# Nanobody design against a Haloarcula CARDB domain-containing protein

The target was a CARDB domain-containing protein from Haloarcula, and the sequence used may represent a single domain of it. The binder was a 122-residue nanobody, numbered here sequentially along its chain rather than by an antibody scheme. All structures, and all verdicts on whether binding rose, fell or held, came from computation rather than measurement.

Target sequence: MQLTNTGSTTQEFEFTVTVDRETVYEETHTVAADEDGATVELDDALPDRQGTITIATTIAGTDISEETTFDDDNCYDVIVEYTGDNVVHWQSGSSDCDAFQ

Starting nanobody: QVQLVESGGGSVQPGESLRLSCQASGRDSSIRNWAWYRQAPGKQRELVARIGSRGRTFYGDSAWGRFTISRDNTRNTVYLQMTSLNVEDTAVYYCNGQKATEDDGKYLKNYWGRGTQVTVSS

The two are predicted to dock like this:
């Protein structure tokens, strides 16, 4: 999964992943902005185990946040984007986890 | 400095197809990750599709089953094949390319094209 900043100012992304009410990832990432923005790749943030998965992103020092819950048997990939106004969780899911990258 | 230039936009009728292209130019213009975004009048820009350096694809829900992203690394070009177009696909389509920073390689710098108009109307 990835954190990306397409806004105009550098932001701190407070990012968490919860599986069945257990926090399994919790980190704050600085995602720089410039004329075109920046991206941070997170290889280990999404779990390889089944369960109800909740991802949450807050832009530090603001009220801007987003939360998404996956509670089916699909595998997911996510792109977290700060747009300058909002955070959006772009998602892609498949029942074929081996083909899903 | 990298420049991204989109092409292939135009006006079509519902049910028709279009293929968008975006080419990176400039020295050291190799792109790690490509994406297509779109923005309709009065709406926020949305992610349509993304493709990584190893060919891993991501499709937003609006594109799923209808659009195909692909890349040609020898031409430093990304494509979006759009099929079964409908009026809701009318937007400016923007190419995004991400290139690794020199300092760390952990962060990616974004480059944006100026966009190409796609209009679907009957």
């Amino acid at each position: 999964m990835q954190l990306t900043n397409t806004g105009s100012t550098t932001q701190e992304f407070e990012f968490t992943v919860t599986v069945d009410r257990e926090t399994v990832y919790e980190e704050t990432h600085t995602v720089a902005a410039d004329e075109d923005g920046a991206t941070v790749e997170l290889d280990d943030a999404l779990p390889d185990r089944q369960g109800t998965i909740t991802i949450a992103t807050t832009i530090a020092g603001t009220d801007i946040s987003e939360e998404t819950t996956f509670d089916d048997d699909n595998c997911y990939d996510v792109i977290v984007e700060y747009t300058g106004d909002n955070v959006v969780h772009w998602q892609s899911g498949s029942s074929d986890c081996d083909a899903f990258q | 400095q990298v420049q991204l230039v989109e092409s292939g936009g135009g006006s079509v009728q519902p049910g028709e197809s279009l293929r968008l292209s975006c080419q990176a130019s400039g020295r050291d213009s190799s792109i790690r990750n490509w994406a297509w975004y779109r923005q309709a009048p009065g709406k926020q820009r949305e992610l349509v599709a993304r493709i990584g350096s190893r060919g891993r694809t991501f499709y937003g829900d609006s594109a799923w089953g209808r659009f195909t992203i692909s890349r040609d690394n020898t031409r430093n070009t990304v494509y979006l094949q759009m099929t079964s177009l409908n009026v809701e696909d009318t937007a400016v389509y923007y190419c995004n390319g991400q290139k690794a920073t020199e300092d760390d390689g952990k962060y990616l710098k974004n480059y944006w094209g100026r966009g190409t108009q796609v209009t679907v109307s009957s």

The site consisted mostly of strands and their adjoining loops. In the starting model, the binder's CDR3 lay along the target stretch from Asp36 to Glu41. CDR2 covered a patch including the target's Asp77, Ile79, Trp90 and Ser92, while framework residues reached its Thr6, Glu81 and Trp90.

## 1. Lys106Arg

The binder's Lys106, in CDR3, only grazed the target's Thr39, Val40 and Glu41. Replacing it with arginine boosted predicted binding, and the change was carried forward. Arg106 formed a backbone-to-backbone hydrogen bond with Glu41. Since both residues are positively charged, the gain may have come from better main-chain alignment with the target strand.

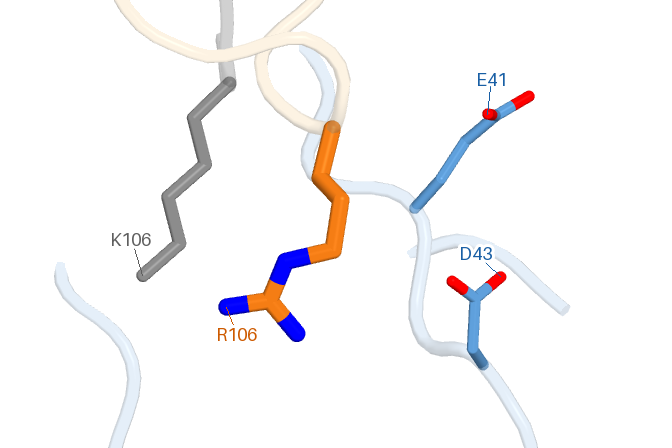
Lys106Arg near the target's Glu41 and Asp43, with the old side chain gray, the new one orange and target residues blue. Each close-up shows one of several predicted models, with close polar atoms joined by dashes; the text counts only contacts that most of the models share.

## 2. Leu108Lys

The binder's Leu108, also in CDR3, paired its backbone with the target's Thr39 and packed against Thr39 and Glu41. The Leu108Lys form was predicted to grip the target less tightly than the best design so far, and was dropped. The model gave no reliable binding arrangement, so the cause was unclear, but a positive charge near Glu41 seemingly could not substitute for leucine's packing.

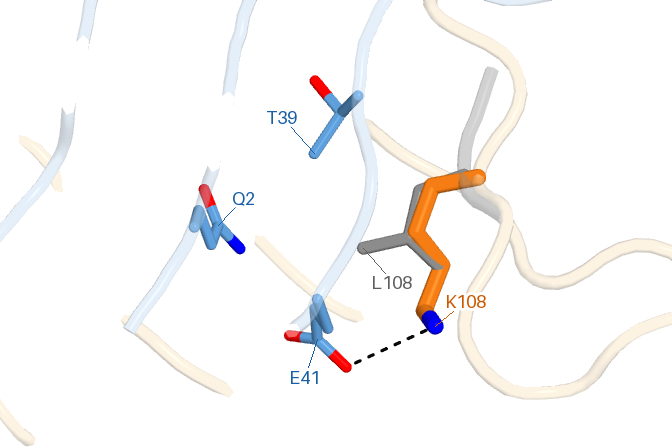
Leu108Lys with the target's Gln2, Thr39 and Glu41.

## 3. Tyr59Trp

Tyr59, in the binder's CDR2, made only glancing contact with the target's Gln91. Tyr59Trp left the binder about equally potent in the prediction, and was not kept. Tryptophan brushed the target's Ser92 and Gly93, and the pose shifted. The binder's Arg56 lost its salt bridge to Asp77 and its Thr57 lost a hydrogen bond to Ser92, while Arg56 reached Ala99 and Asn110 bonded to the Gly37 backbone. These changes may have cancelled out.

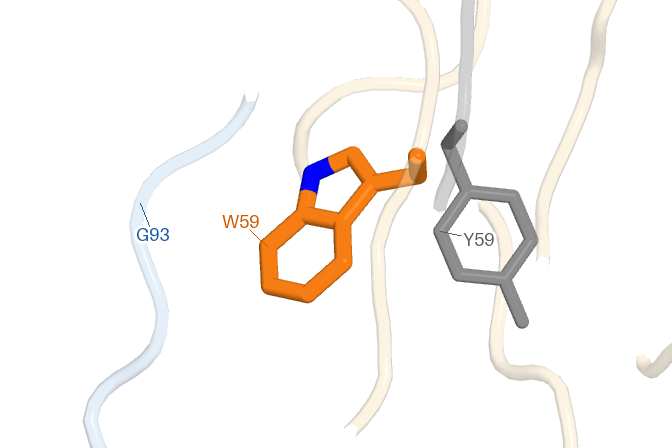
Tyr59Trp beside the target's Gly93.

## 4. Leu108Pro

This variant put proline at the binder's Leu108, whose main chain hydrogen-bonded to the target's Thr39. With Leu108Pro in place, predicted binding fell sharply, and leucine stayed. No dependable pose emerged. Proline lacks an amide hydrogen and restricts the backbone, so it probably disrupted strand pairing.

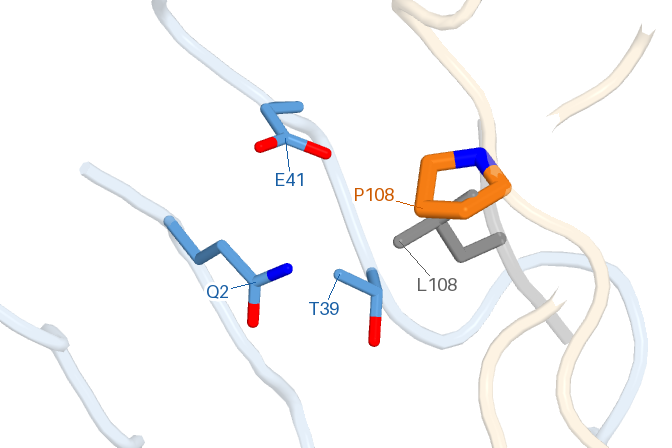
Leu108Pro with the target's Gln2, Thr39 and Glu41.

## 5. Leu108Tyr

Here tyrosine replaced the binder's Leu108, which rested on the target's Thr39 and Glu41. As modelled, it appeared to impair binding, and was set aside. Tyr108 kept the backbone pairing and packing and added a hydrogen bond to Glu41. However, Glu41 lost its salt bridge with the binder's Arg32 and its hydrogen bond with Asn33, both in CDR1. Tyrosine may have displaced existing partners rather than adding to them.

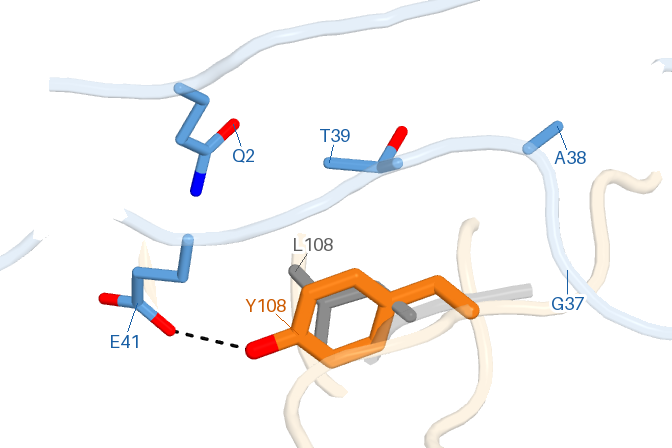
Leu108Tyr among the target's Gln2, Gly37, Ala38, Thr39 and Glu41.

## 6. Asn110His

The binder's Asn110, in CDR3, packed against the target's Asp36 and Gly37 and hydrogen-bonded to Thr39. Asn110His gave a large boost in predicted binding and joined Arg106 in the best design so far. Histidine retained those contacts, paired its backbone with Gly37, packed on Ala38 and bonded to the Ala38 backbone. The binder's framework residues Tyr37 and Gln44 also gained hydrogen bonds to the target's Glu81 and Asp85, respectively, although its Gln98 lost some contact. Longer backbone pairing and a better-seated framework plausibly explained the gain.

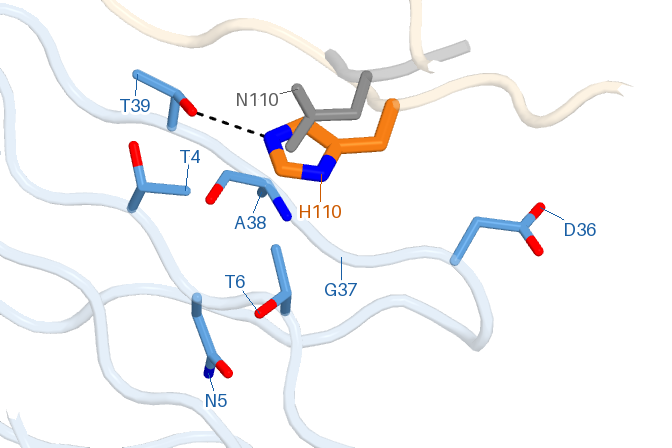
Asn110His with the target's Thr4 to Thr6 and Asp36 to Thr39.

## 7. Leu108Gln

Glutamine was tried in place of the binder's Leu108, still packed on the target's Thr39 and Glu41. The Leu108Gln form was expected to hold the target less tightly, and was not adopted. It kept the Thr39 contacts but exchanged packing on Glu41 for a hydrogen bond, while the binder's Arg50 traded a salt bridge with Glu81 for a hydrogen bond to Gln2. The polar contact apparently did not repay the lost packing.

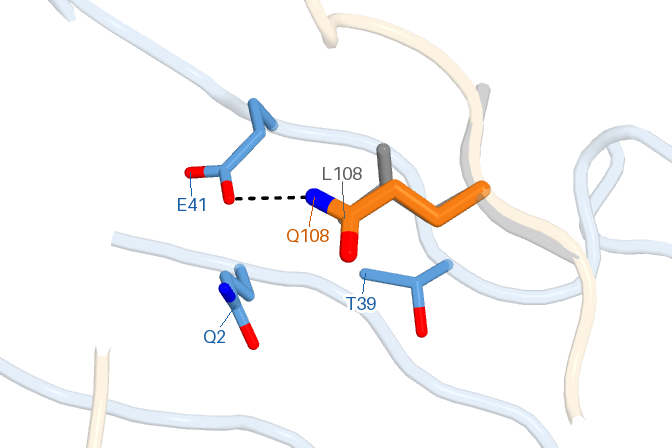
Leu108Gln with the target's Gln2, Thr39 and Glu41.

## 8. Gln98Asn

The binder's Gln98, in CDR3, hydrogen-bonded to the target's Thr39. Gln98Asn rendered the binder less potent in the prediction, so glutamine was retained. Asparagine, shorter by a methylene, hardly reached Thr39. The binder's Asn33 also switched from the target's Glu41 to Gln2, and Arg50 lost its salt bridge to Glu81. Side-chain length seemed to matter here.

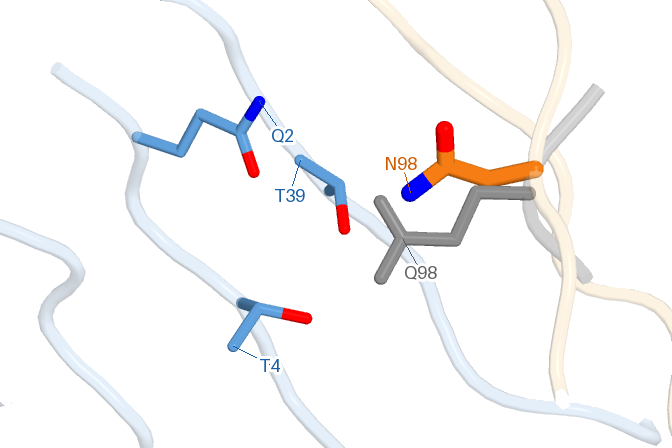
Gln98Asn with the target's Gln2, Thr4 and Thr39.

## 9. Phe58Glu

The binder's Phe58, in CDR2, lay across the target's Asp77, Val78, Ile79, Trp90, Gln91 and Ser92. With Phe58Glu in place, computed binding dropped steeply, and the variant was discarded. Glutamate packed only on Ile79 and hydrogen-bonded to Ser92, while the binder's Arg56 and Thr57 lost their hold on Ser92. A carboxylate was probably ill suited to a largely hydrophobic patch bordered by the acidic Asp77.

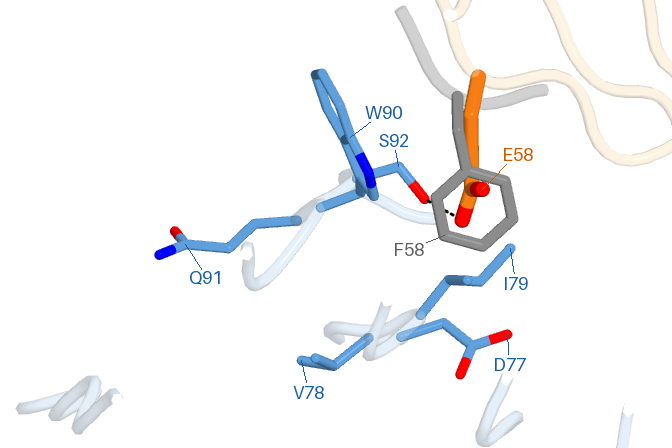
Phe58Glu against the target's Asp77 to Ile79 and Trp90 to Ser92.

## 10. Gly52Leu

Gly52, in the binder's CDR2, had no consistent contact with the target. When modelled, Gly52Leu appeared to enhance binding, and it was carried forward with Arg106 and His110. Leucine lightly touched the target's Gln2, Asp77 and Ile79. The binder's Gln98 regained packing on Thr39, but Arg50 lost its Glu81 salt bridge and Trp112 its packing on Thr6. Leucine may have filled a gap or steadied the loop, though the contacts did not settle this.

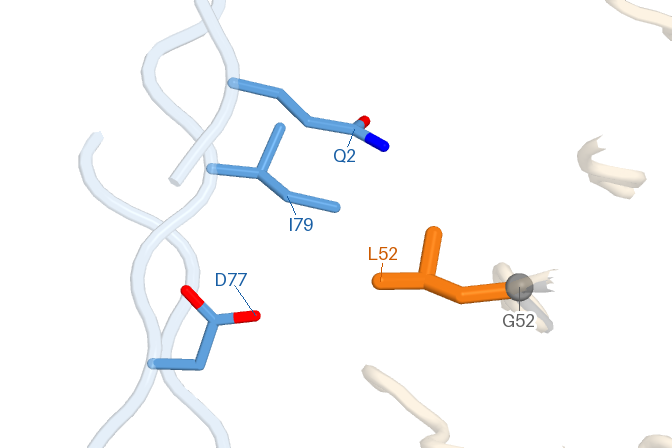
Gly52Leu near the target's Gln2, Asp77 and Ile79.

## 11. Leu52Ile

The binder's new Leu52, skimming the target's Gln2, Asp77 and Ile79, was replaced with its isomer. Leu52Ile basically left predicted binding as it was, and leucine remained. Isoleucine made the same light contacts, although the binder's Gln98 stopped packing on Thr39. Aliphatic bulk seemed more important than exact shape.

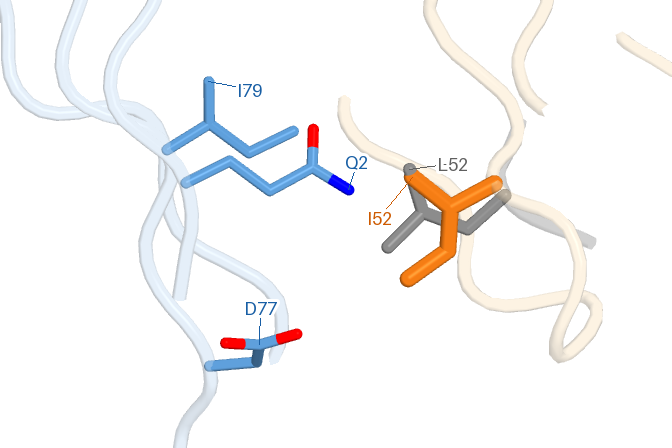
Leu52Ile near the target's Gln2, Asp77 and Ile79.

## 12. His110Asn

This replacement restored asparagine at the binder's position 110, where histidine engaged the target's Asp36 through Thr39. The His110Asn form was predicted to grip about as tightly as the best design so far, which kept histidine. Asparagine lacked the hydrogen bond to Ala38, but now packed on it and kept the backbone pairing with Gly37. With Leu52 present, histidine's earlier advantage had disappeared, suggesting that the pairing mattered more than the ring itself.

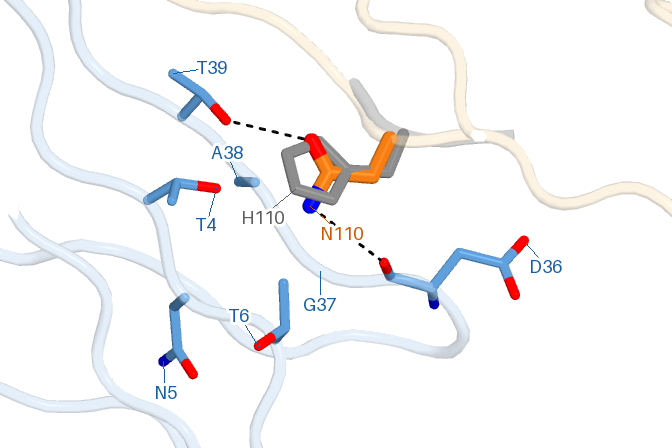
His110Asn with the target's Thr4 to Thr6 and Asp36 to Thr39.

## 13. Arg54Leu

The binder's Arg54, in CDR2, just brushed the target's terminal Gln101. Arg54Leu left the binder similarly potent in the model, and was not taken up. Leucine touched Gln101 just as lightly, so this position was probably too peripheral for its charge to matter.

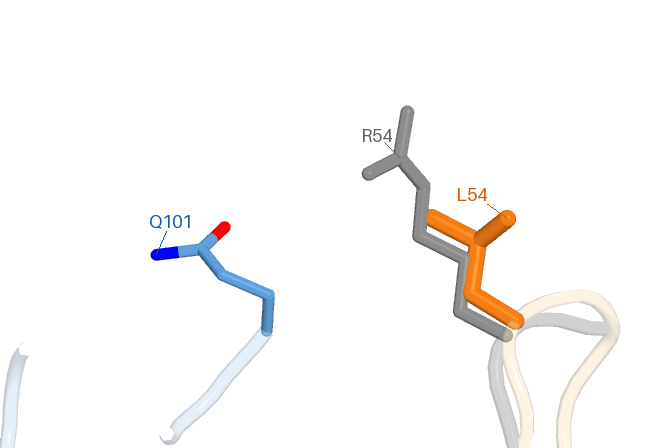
Arg54Leu beside the target's Gln101.

## 14. Gln98Glu

The binder's Gln98 now both packed on and hydrogen-bonded to the target's Thr39. With Gln98Glu in place, predicted binding stayed roughly level, and glutamine was kept. Glutamate preserved these interactions. Together with the asparagine result, this suggested that reach and hydrogen bonding counted for more than charge.

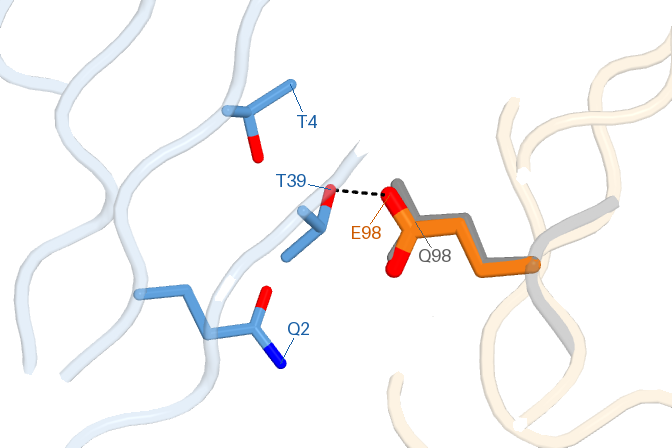
Gln98Glu with the target's Gln2, Thr4 and Thr39.

## 15. Phe58Leu

Leucine replaced the binder's Phe58, which covered the patch around the target's Ile79 and Trp90. The model showed binding essentially unaffected, and phenylalanine stayed. Leucine packed on the same residues. The binder's Arg50 gained a salt bridge to Asp77, and Arg50 and Gln98 bonded to Gln2, while Tyr37 lost Glu81 and Arg56 lost Ser92. An aromatic ring appeared dispensable.

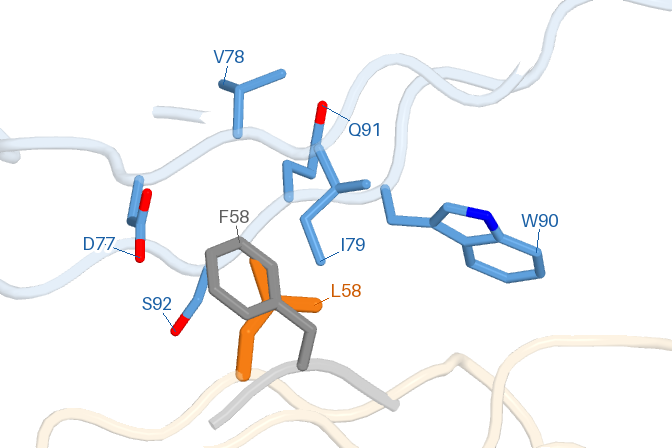
Phe58Leu against the target's Asp77 to Ile79 and Trp90 to Ser92.

## 16. Phe58Met

Methionine was tried at the binder's Phe58, over the same Ile79 and Trp90 patch of the target. Phe58Met made little difference to predicted binding and was not carried forward. It reproduced leucine's packing, with the same gains and losses elsewhere. Set against glutamate, these results pointed to a need for nonpolar bulk, with latitude in shape.

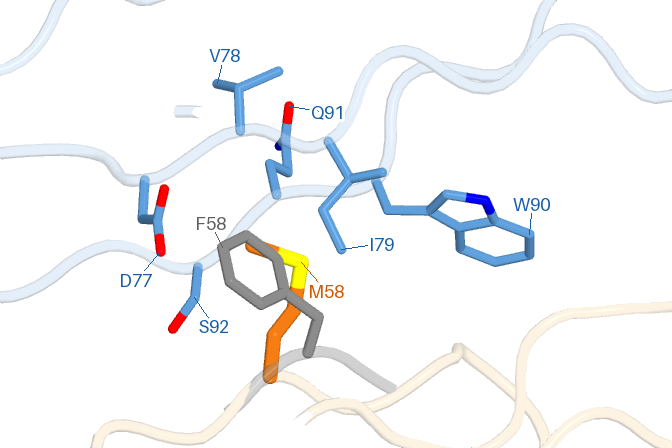
Phe58Met against the target's Asp77 to Ile79 and Trp90 to Ser92.

## 17. Tyr107Phe

The binder's Tyr107, in CDR3, packed on the target's Ala38 and Val40 and hydrogen-bonded to the Ala32 backbone. The Tyr107Phe form was computed to hold the target about as tightly, and tyrosine was retained. Phenylalanine kept only the Ala38 packing, so the hydroxyl and the Val40 contact probably contributed little.

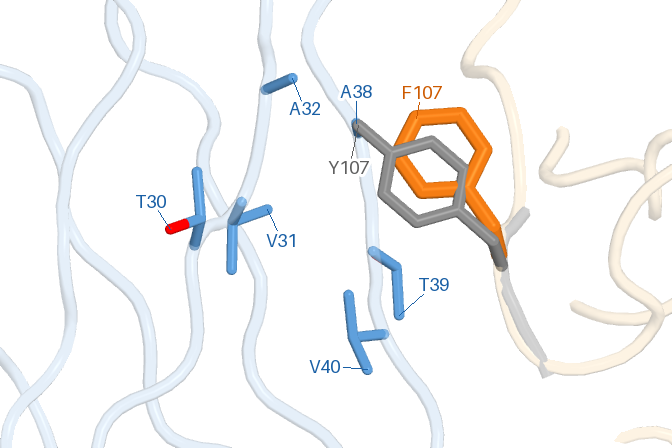
Tyr107Phe with the target's Thr30 to Ala32 and Ala38 to Val40.

## 18. Leu108Tyr

Tyrosine again replaced the binder's Leu108 over the target's Thr39 and Glu41, now with His110 and Leu52 present. This time the predicted potency was about equal to that of the best design so far, which kept leucine. As before, tyrosine preserved pairing and packing and bonded to Glu41, while the binder's Arg32 and Asn33 lost that partner. The binder's Trp112 gained packing on Thr6 and its Gln98 lost packing on Thr39. The contacts did not clearly explain why the earlier penalty vanished.

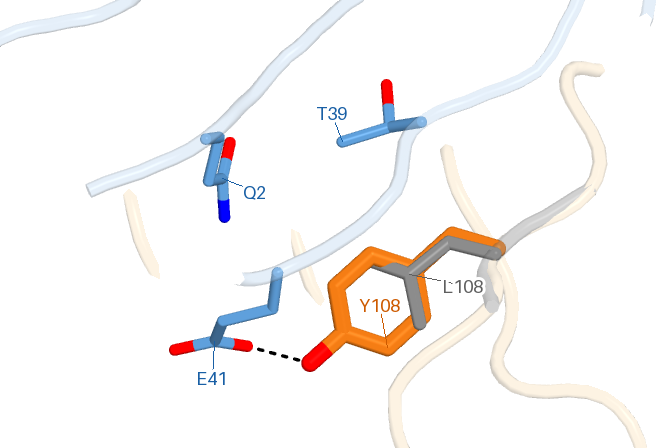
Leu108Tyr with the target's Gln2, Thr39 and Glu41.

## The best design and what the target wants

The best design combined Lys106Arg, Asn110His and Gly52Leu. It was predicted to bind far better than the starting nanobody, with a confidently modelled interface.

Final sequence: QVQLVESGGGSVQPGESLRLSCQASGRDSSIRNWAWYRQAPGKQRELVARILSRGRTFYGDSAWGRFTISRDNTRNTVYLQMTSLNVEDTAVYYCNGQKATEDDGRYLKHYWGRGTQVTVSS

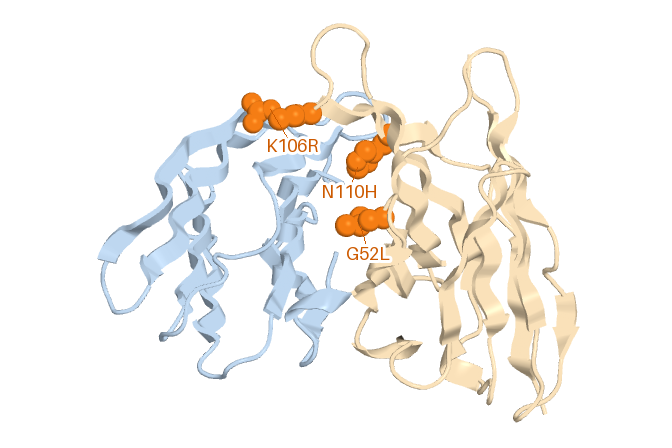
The whole final complex, with the target pale blue, the binder pale orange and side chains that differ from the start as orange spheres.

The predictions favored a CDR3 paired along the target strand, with binder positions 106, 108 and 110 making backbone bonds to the target's Glu41, Thr39 and Gly37. Arginine was preferred to lysine at 106. Leucine was the safest choice at 108, where tyrosine at best matched it. Histidine was dependable at 110, although asparagine equalled it in the later background. Binder position 98 suited a polar side chain long enough to reach Thr39, either glutamine or glutamate.

In CDR2, the predictions favored phenylalanine, leucine or methionine at 58, covering the target's Ile79 and Trp90, and leucine or isoleucine over glycine at 52. Binder positions 54, 59 and 107 tolerated the replacements tried. The final model also paired the binder's Arg32 and Asn33 with the target's Glu41, Arg56 with Asp77, Tyr37 with Glu81, Leu47 with Trp90 and Trp112 with Asp36, though none of these binder residues was varied.

The predictions argued most strongly against proline at 108 and glutamate at 58, and also against lysine or glutamine at 108 and asparagine at 98. A new side-chain hydrogen bond was not favored when it came at the cost of packing or backbone contacts.